Mutating a minibinder against ribosomal protein uL11

The target is large ribosomal subunit protein uL11 from Desulfitobacterium hafniense, or a domain of it: MAKKVVGLVKLAINAGKANPAPPVGPALGQHGVNIMAFCKEYNERTKDQAGLIIPVEITVYEDRSFTFITKTPPASILLKKAANINSGSSEPNRKKVAQVSKTKVREIAETKMKDLNAASVEAAMSMVEGTARSMGITIVEG

The starting design is a minibinder of 66 residues: PSEEEERERLARLLQAIYEMLQERFFEAFDEHDETSDPGEKARLEAMMEILAFMMNIVEEMLEELQ

The two are predicted to dock like this:
């Protein structure tokens, strides 16, 4: 059964940090959305992406229920997160070349496939690798 | 004005700034998806990184006001 859409809310929220406080609460409260339910579901879905701002599009229906989708962050942002994991938990002072495995490149490319106009995973990987190179990230076998 | 009123006013200002940054972030995000030009993608990615950095700062300020 198709419910009638009465609103679309676009938010960019830190992964795992959605809560009823501003800026999230007021934005959702305008539409009568259950703020606590959204925050719990969003935080669970995004907790693996800590440190990233995740775009989310929330569809609000006539009965005040909601669904949402999270958008995949740009490849540059995903690459920085992956490289930080390979280089340790903190990079406050480094000119060191960050590294990302080819396996991570494929994972990022597969994640981005739904957001890219790429015809194949290989094409998407090429775009991700190009971005990595422009950022100074070394791609290693692994 | 009381300390609580000043805190609330600052929180509203910070939320407005966050919403402006958020709007720009979404615009850059959508344009990034629409373009195939590598130069445009790189520019939009840099813009998104700056906007995300600013949004993180504003969010930290909001947390400190609580």
């Amino acid at each position: 059964m198709a419910k009638k859409v009465v609103g679309l809310v676009k938010l960019a929220i830190n992964a795992g940090k959605a809560n009823p406080a501003p800026p999230v609460g007021p934005a959702l409260g305008q539409h009568g959305v259950n703020i606590m339910a959204f925050c719990k579901e969003y935080n669970e879905r995004t907790k693996d992406q800590a440190g990233l701002i995740i775009p989310v599009e929330i569809t609000v229906y006539e009965d005040r229920s909601f669904t949402f989708i999270t958008k995949t962050p740009p490849a540059s942002i995903l690459l920085k997160k992956a490289a930080n994991i390979n280089s340790g938990s903190s990079e406050p002072n480094r000119k060191k070349v960050a590294q990302v495995s080819k396996t991570k490149v494929r994972e990022i490319a597969e994640t981005k496939m739904k957001d890219l106009n790429a015809a194949s995973v290989e094409a998407a990987m090429s775009m991700v690798e190009g971005t990595a190179r422009s950022m100074g990230i070394t791609i290693v076998e692994g | 004005p009381s300390e609580e009123e000043e805190r609330e006013r600052l929180a509203r200002l910070l939320q407005a700034i966050y919403e402006m940054l958020q709007e720009r972030f979404f615009e850059a995000f959508d344009e990034h998806d629409e373009t195939s030009d590598p130069g445009e993608k790189a520019r939009l990615e840099a813009m998104m990184e700056i906007l995300a950095f600013m949004m993180n700062i504003v969010e930290e300020m909001l947390e400190e006001l609580q």

The binder lays two helices against the target's strands, around Lys10 to Asn14, Ile53 to Glu57 and Lys71. The site extends to target prolines, including Pro23, Pro73 and Pro74, and to a helix bearing Ser76 and Lys80. All structures and binding outcomes here are computed predictions, with nothing measured in an assay.

Each mutant is made from the best design so far, the incumbent, and compared with it. Mutations carry forward only when their mutant becomes the incumbent.

Q: What do Ala11→Thr and Glu59→Ser do?

A: Predicted binding is about the same, so the starting design stays. Binder position 11 has no lasting contact either way. In the second helix, Ser59 keeps the hydrogen bond that glutamate makes to target Asn14, suggesting that this bond needs no charge.

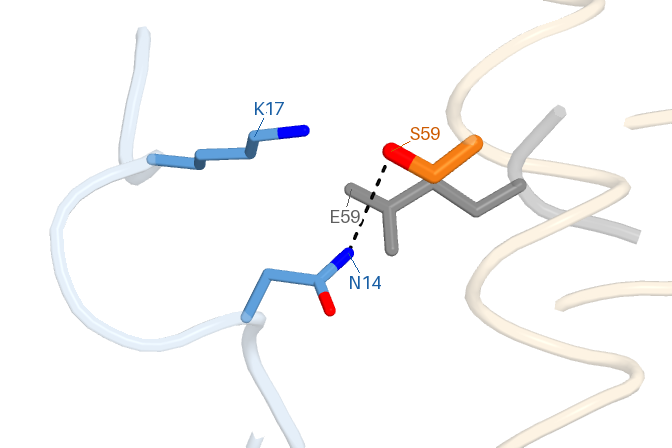
Glu59→Ser is shown with the old side chain in gray, the new one in orange, and target Asn14 and Lys17 in blue. Dashes in these pictures mark polar contacts in a single prediction; the text counts only contacts that most of the models share.

Q: How does Phe26→Gln with Glu59→His fare?

A: It is a poorer predicted binder. The incumbent's Phe26, in the first helix, lies against target Lys10, Leu11, Pro55, Val56 and Glu57. The mutant cannot be placed reliably. Polar glutamine may cover that patch badly, though histidine could also disturb the bond to target Asn14.

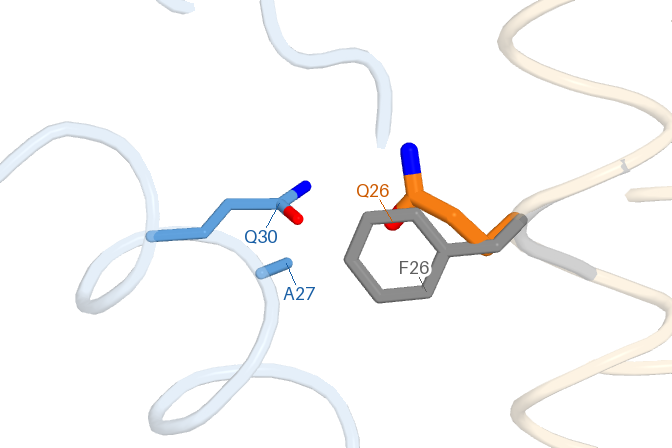
Phe26→Gln appears with target Ala27 and Gln30, the old binder laid onto the new pose.

Q: What about Gln15→Thr and Gln22→Glu, both in the first helix?

A: Predicted binding hardly changes, and neither is kept. Thr15 gives up glutamine's packing on target Pro23 and Pro26 and only grazes Pro22. Glu22, shaped much like glutamine, preserves the contacts with target Leu11 and Ala12, including the backbone hydrogen bond.

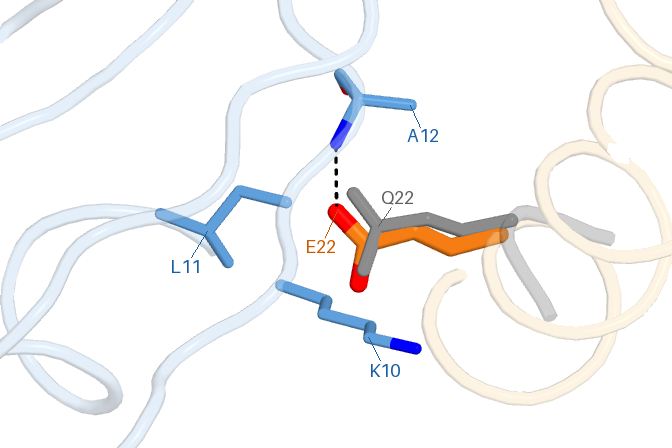
Gln22→Glu is shown with target Lys10, Leu11 and Ala12.

Q: What follows from Phe26→Lys and Met55→Ile?

A: The result is a poorer predicted binder, with no dependable pose. Lysine puts a positive charge where the ring meets target Lys10, which may cause repulsion. Branched isoleucine may also lack methionine's reach from the second helix to target Ala12 and Ile53.

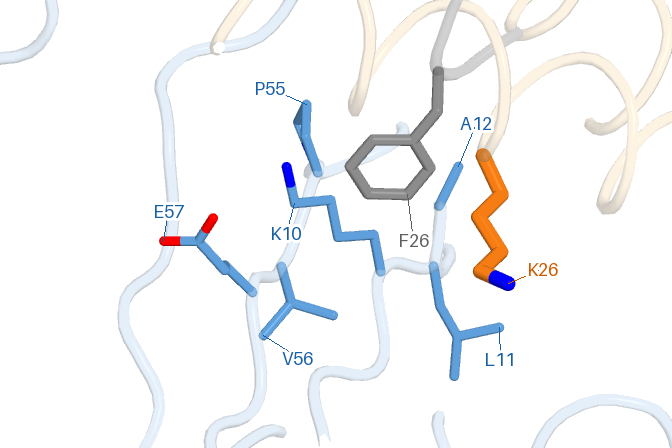
Phe26→Lys is drawn with target Lys10 to Ala12 and Pro55 to Glu57.

Q: And Met48→Asp with Asn56→Gln, in the second helix?

A: This mutant is also a poorer predicted binder. In the incumbent, Met48 rests on target Pro74 and Asn56 hydrogen bonds to target Asn14. The new contacts are uncertain, but a carboxylate is an unlikely partner for a nonpolar proline ring, and glutamine's extra length may misplace its amide.

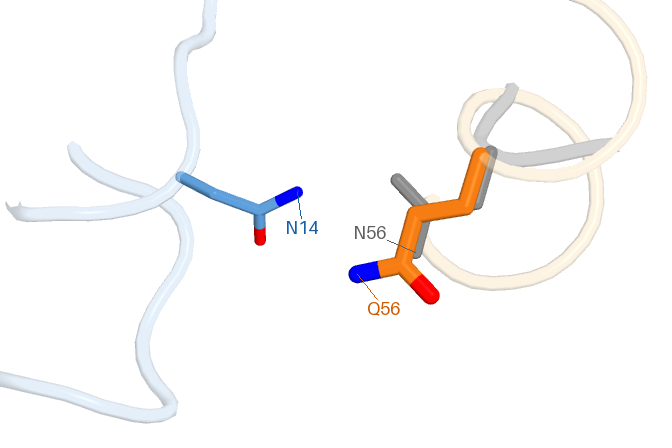
Asn56→Gln appears with target Asn14, the old binder superimposed on the new pose.

Q: How do Gln15→Thr and Phe29→Tyr compare with the incumbent?

A: They give a comparable predicted binder, and the incumbent stays. Thr15 still touches target Pro23. Phe29, in the first helix, packs against target Pro55 and Lys71 through Pro74. Tyrosine keeps the Pro55 and Lys71 contacts and hydrogen bonds to target Asp115 and the Thr72 backbone, so new bonds may simply offset lost packing.

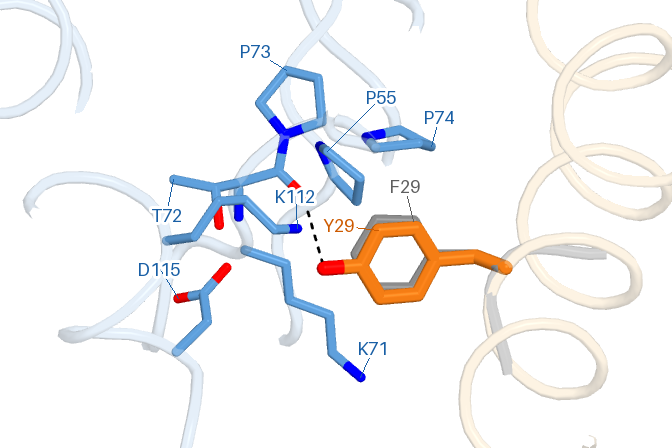
Phe29→Tyr is shown with target Pro55, Lys71 to Pro74, Lys112 and Asp115.

Q: What happens with Phe26→Met and Asp33→Tyr?

A: Predicted binding is roughly level, and neither mutation carries forward. Methionine may replace some of the ring's nonpolar packing on the target strands, while Asp33, further along the first helix, has no steady contact to lose. The mutant's placement is too uncertain to confirm this.

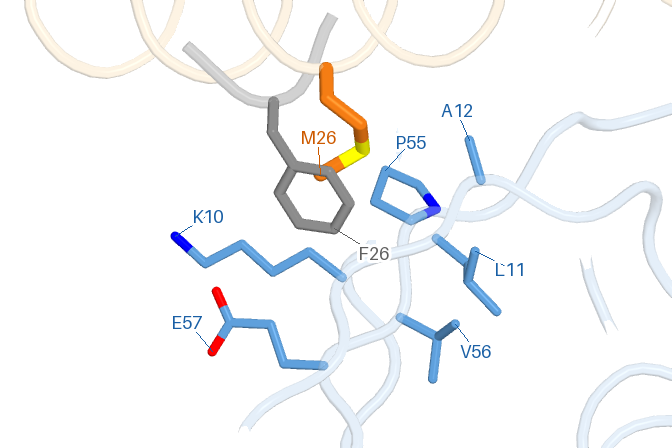
Phe26→Met is drawn with target Lys10 to Ala12 and Pro55 to Glu57.

Q: What do Phe25→Glu and Asp33→Arg yield?

A: They yield a poorer predicted binder, whose pose is unresolved. The incumbent's Phe25 leans from the first helix onto target Ile53 and Pro55. Burying a charge against those nonpolar residues is probably costly, although the arginine may contribute too.

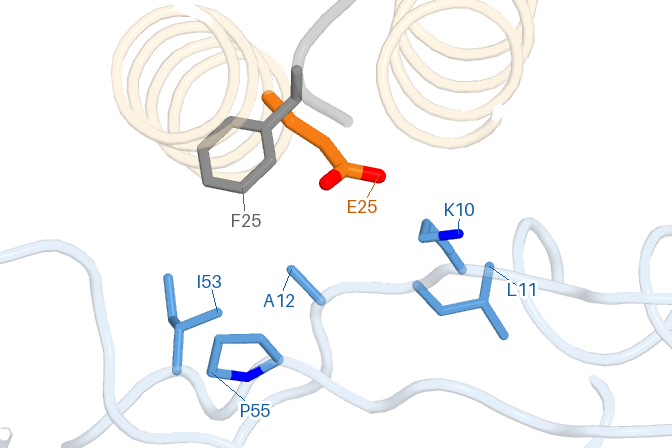
Phe25→Glu appears with target Lys10 to Ala12, Ile53 and Pro55.

Q: How about Phe29→Leu with Gln66→Tyr?

A: The pair makes a poorer predicted binder, and no reliable complex emerges. Leucine may be too small to cover target Pro55 and Lys71 through Pro74 as the flat ring does. The binder's terminal Gln66 only brushes target Ala21, but an effect of tyrosine there cannot be excluded.

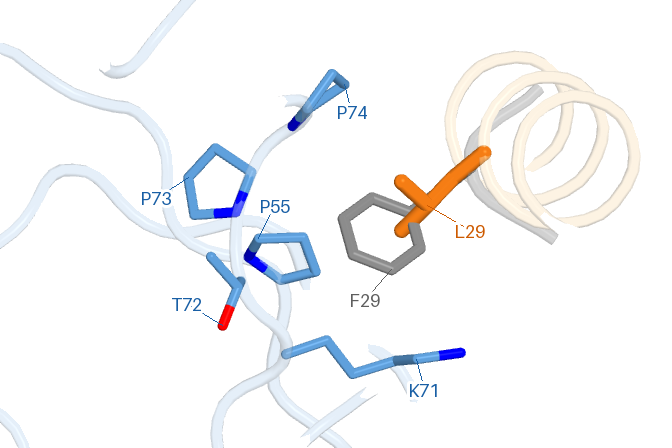
Phe29→Leu is shown with target Pro55 and Lys71 to Pro74.

Q: What comes of Gln22→Tyr and Phe26→Ala?

A: Again the mutant is a poorer predicted binder, with an uncertain position on the target. Alanine removes the ring that spans the strands. Bulky tyrosine may also fit badly where glutamine touches target Leu11 and bonds to the Ala12 backbone.

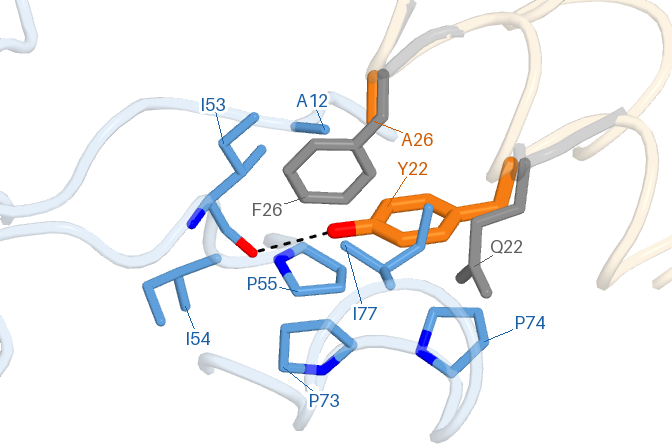
Gln22→Tyr and Phe26→Ala appear with target residues including Ala12, Ile53 and Pro55, the old binder laid onto the new pose.

Q: What do Gln15→Thr and Phe26→Trp do?

A: They make a far better predicted binder, which becomes the incumbent. Trp26 keeps the packing on target Lys10, Pro55, Val56 and Glu57, reaches Lys71 and hydrogen bonds to the Leu11 backbone. Its larger ring system offers more surface and an NH donor that phenylalanine lacks.

Thr15 touches target Pro22 and Pro23, and binder Glu49 gains target Ile77, while binder Phe29 loses some packing and Asp30 its salt bridge to target Lys71. Since Gln15→Thr also occurs in two mutants with little change, tryptophan is the likelier cause, though it is not tested alone.

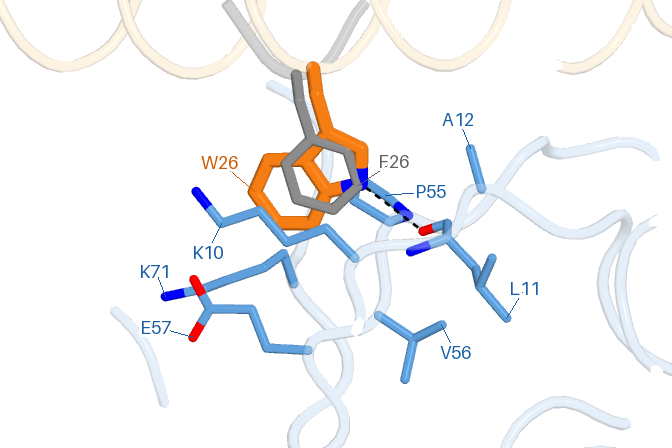
Phe26→Trp is shown with target Lys10 to Ala12, Pro55 to Glu57 and Lys71.

Q: How does Tyr18→Asn with Trp26→Ala fare?

A: It is a far poorer predicted binder and cannot be placed with confidence. Alanine can supply neither tryptophan's broad packing nor its hydrogen bond. The first helix also loses Tyr18, which touches target Pro23 and bonds to the Ala12 backbone, a distance asparagine may not span.

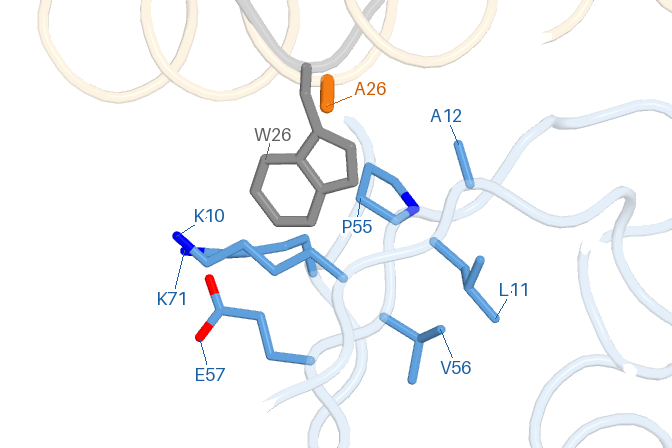
Trp26→Ala is drawn with target Lys10 to Ala12, Pro55 to Glu57 and Lys71.

Q: What about Gln22→Thr and Phe25→Ile?

A: This mutant is a better predicted binder and takes over as incumbent. Thr22 keeps target Leu11 but loses the packing and hydrogen bond at Ala12. Ile25 only skims target Ala12, Ile53 and Pro55, where phenylalanine packs on the latter two.

Elsewhere, binder Phe29 gains target Pro73, and binder Asp30 and Asp33 form salt bridges with target Lys71. Asp30 lets go of target Lys10, and binder Thr15 leaves target Pro22 and Pro23. The smaller side chains may let the helix settle differently, since their own contacts do not explain the gain.

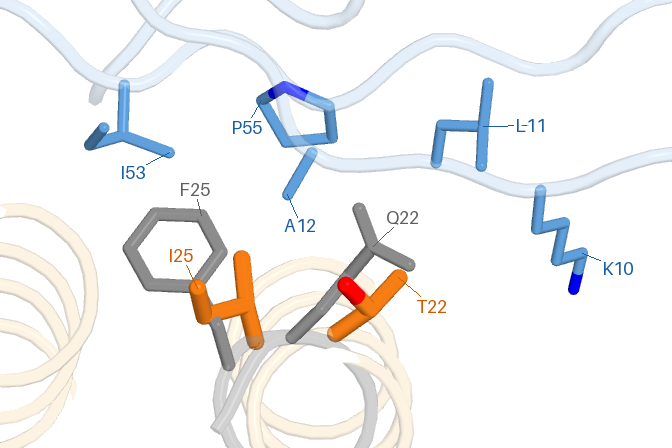
Gln22→Thr and Phe25→Ile appear with target Lys10 to Ala12, Ile53 and Pro55.

Q: What follows from Phe29→Tyr and Met48→Ile?

A: A poorer predicted binder results. Tyr29 keeps phenylalanine's partners, whereas Ile48 holds target Pro74 but loses Ile77. Also gone are the links from binder Asp30, His32 and Glu45 to target Lys71, Pro74 and Ser76, respectively. Together, two conservative mutations seem to loosen this end of the interface.

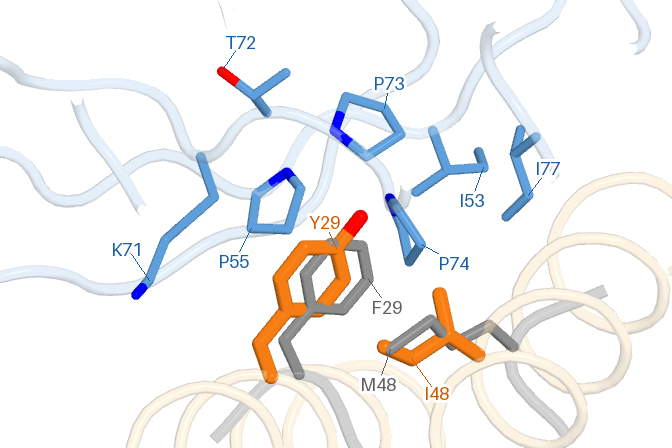
Phe29→Tyr and Met48→Ile are shown with target Ile53, Pro55, Lys71 to Pro74 and Ile77.

Q: And Trp26→Met with Met48→Ile?

A: This too is a poorer predicted binder. Met26 retains much of the packing but loses target Val56 and the Leu11 backbone bond, for which its side chain has no donor. Binder Asp33 loses target Lys71 and sits near the like charge of target Asp115. Here Ile48 keeps both target Pro74 and Ile77, which points tentatively to the missing tryptophan.

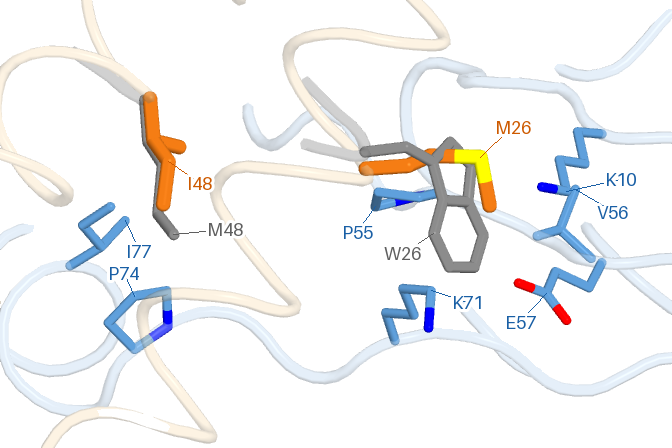
Trp26→Met and Met48→Ile are drawn with target Lys10, Pro55 to Glu57, Lys71, Pro74 and Ile77.

Q: What happens with Tyr18→Ala and Met48→Trp?

A: They give a far poorer predicted binder. Ala18 still touches target Pro23 but loses the packing and backbone bond at Ala12. Trp48 keeps target Ile77 and trades Pro74 for Pro55 and Pro73, both of which binder Phe29 loses. The large ring may be displacing a neighbour instead of covering fresh surface.

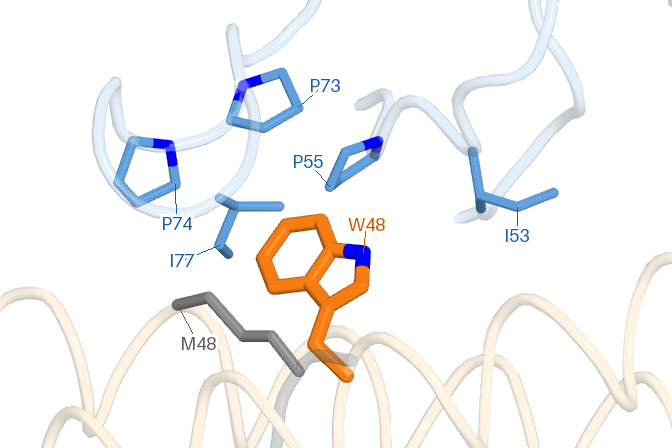
Met48→Trp is shown with target Ile53, Pro55, Pro73, Pro74 and Ile77.

Q: How do Thr22→Glu and Trp26→Gln compare with the incumbent?

A: The mutant is a far poorer predicted binder, without a trustworthy pose. Glutamate replaces a threonine that touches target Leu11, but it is tolerated at this position in an earlier mutant. Suspicion therefore falls mainly on exchanging tryptophan's wide face on the strands for a flexible amide.

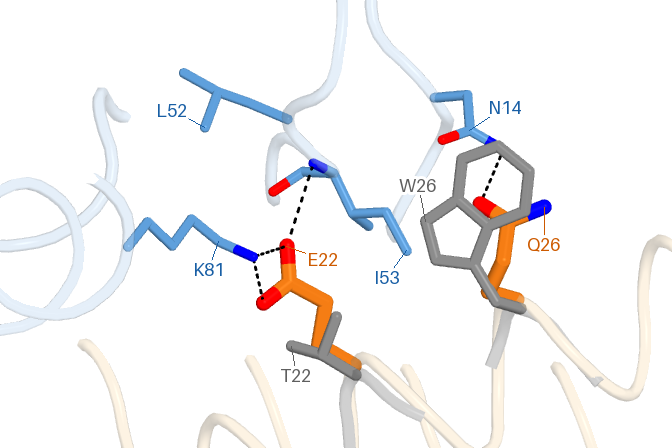
Trp26→Gln and Thr22→Glu appear with target Asn14, Leu52, Ile53 and Lys81, the old binder superimposed on the new pose.

Q: What do Ala52→Lys and Asn56→Leu yield in the second helix?

A: The outcome is a poorer predicted binder. Lys52 touches target Ile53, as alanine does. Leu56 packs against target Asn14 and Ile53 but cannot keep the hydrogen bond to Asn14. The binder's C-terminal end gains contacts with target Ala21 to Pro23, while binder Glu45 and Glu49 lose packing, and Glu49 its salt bridge to target Lys80. The added contacts apparently fail to repay these losses.

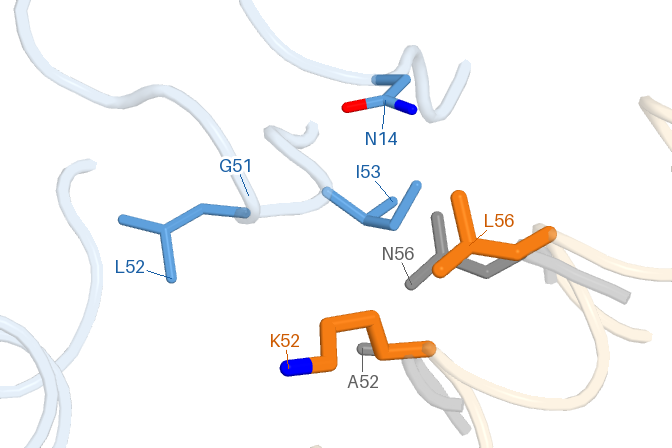
Asn56→Leu and Ala52→Lys are drawn with target Asn14 and Gly51 to Ile53.

Q: What comes of Ala11→Thr and Pro38→Arg?

A: They make a slightly better predicted binder, the new incumbent. Binder position 11 still has no steady partner. Arg38, in the second helix, just grazes target Ser134, whereas proline makes no lasting contact. So faint a touch does little to explain the gain.

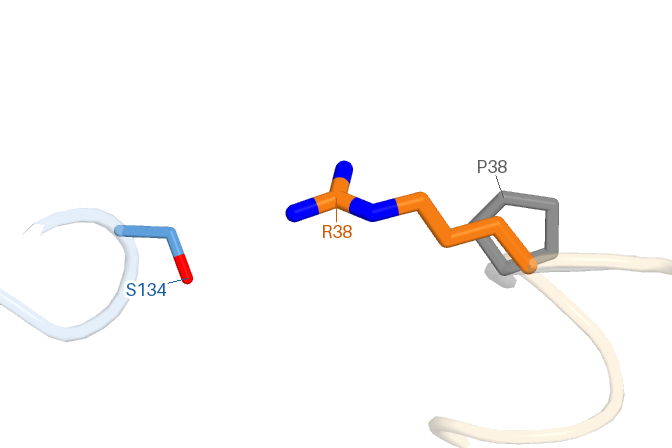
Pro38→Arg is shown with target Ser134.

The best design overall carries Ala11→Thr, Gln15→Thr, Gln22→Thr, Phe25→Ile, Phe26→Trp and Pro38→Arg. It is a far better predicted binder than the start, and its interface is modelled with moderate confidence.

Its sequence is: PSEEEERERLTRLLTAIYEMLTERIWEAFDEHDETSDRGEKARLEAMMEILAFMMNIVEEMLEELQ

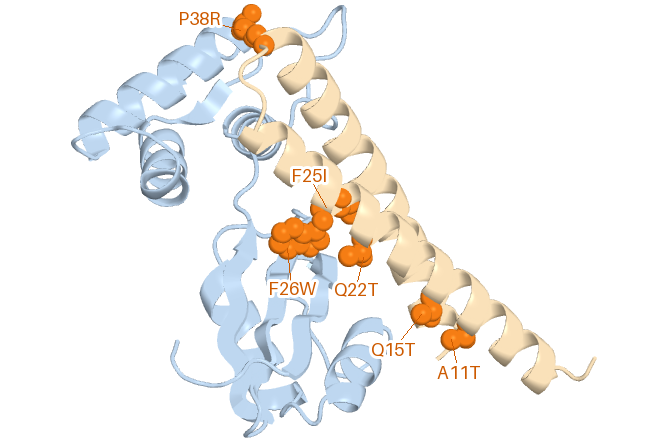
The final complex has the target in pale blue, the binder in pale orange and the side chains that differ from the start as orange spheres.

Q: What does this target want from a binder?

A: The predictions favor an aromatic face on the binder's first helix. Trp26 covers the target strands and bonds to the Leu11 backbone, Tyr18 bonds to the backbone of target Ala12, and Phe29 lies against target Pro55, Lys71 and Pro73. Between them, the compact pair Thr22 and Ile25 is preferred to glutamine and phenylalanine.

On the second helix, the favored design has nonpolar Met48 against target Pro74 and Ile77, with Ala52 and Met55 against target Ile53. Polar partners surround this core. Binder Asp30 and Asp33 pair with target Lys71, Glu49 with target Lys80, Glu45 with target Ser76, and Asn56 and Glu59 with target Asn14, though serine also appears to serve at 59.

The predictions disfavor mutants that put alanine, glutamine or lysine at binder position 26, shorten Tyr18 or Phe29, place acids at 25 or 48, swap Met48 for isoleucine or tryptophan, or combine Lys52 with Leu56. Because the mutations come in pairs, each single preference is an inference, with the most support behind tryptophan at 26.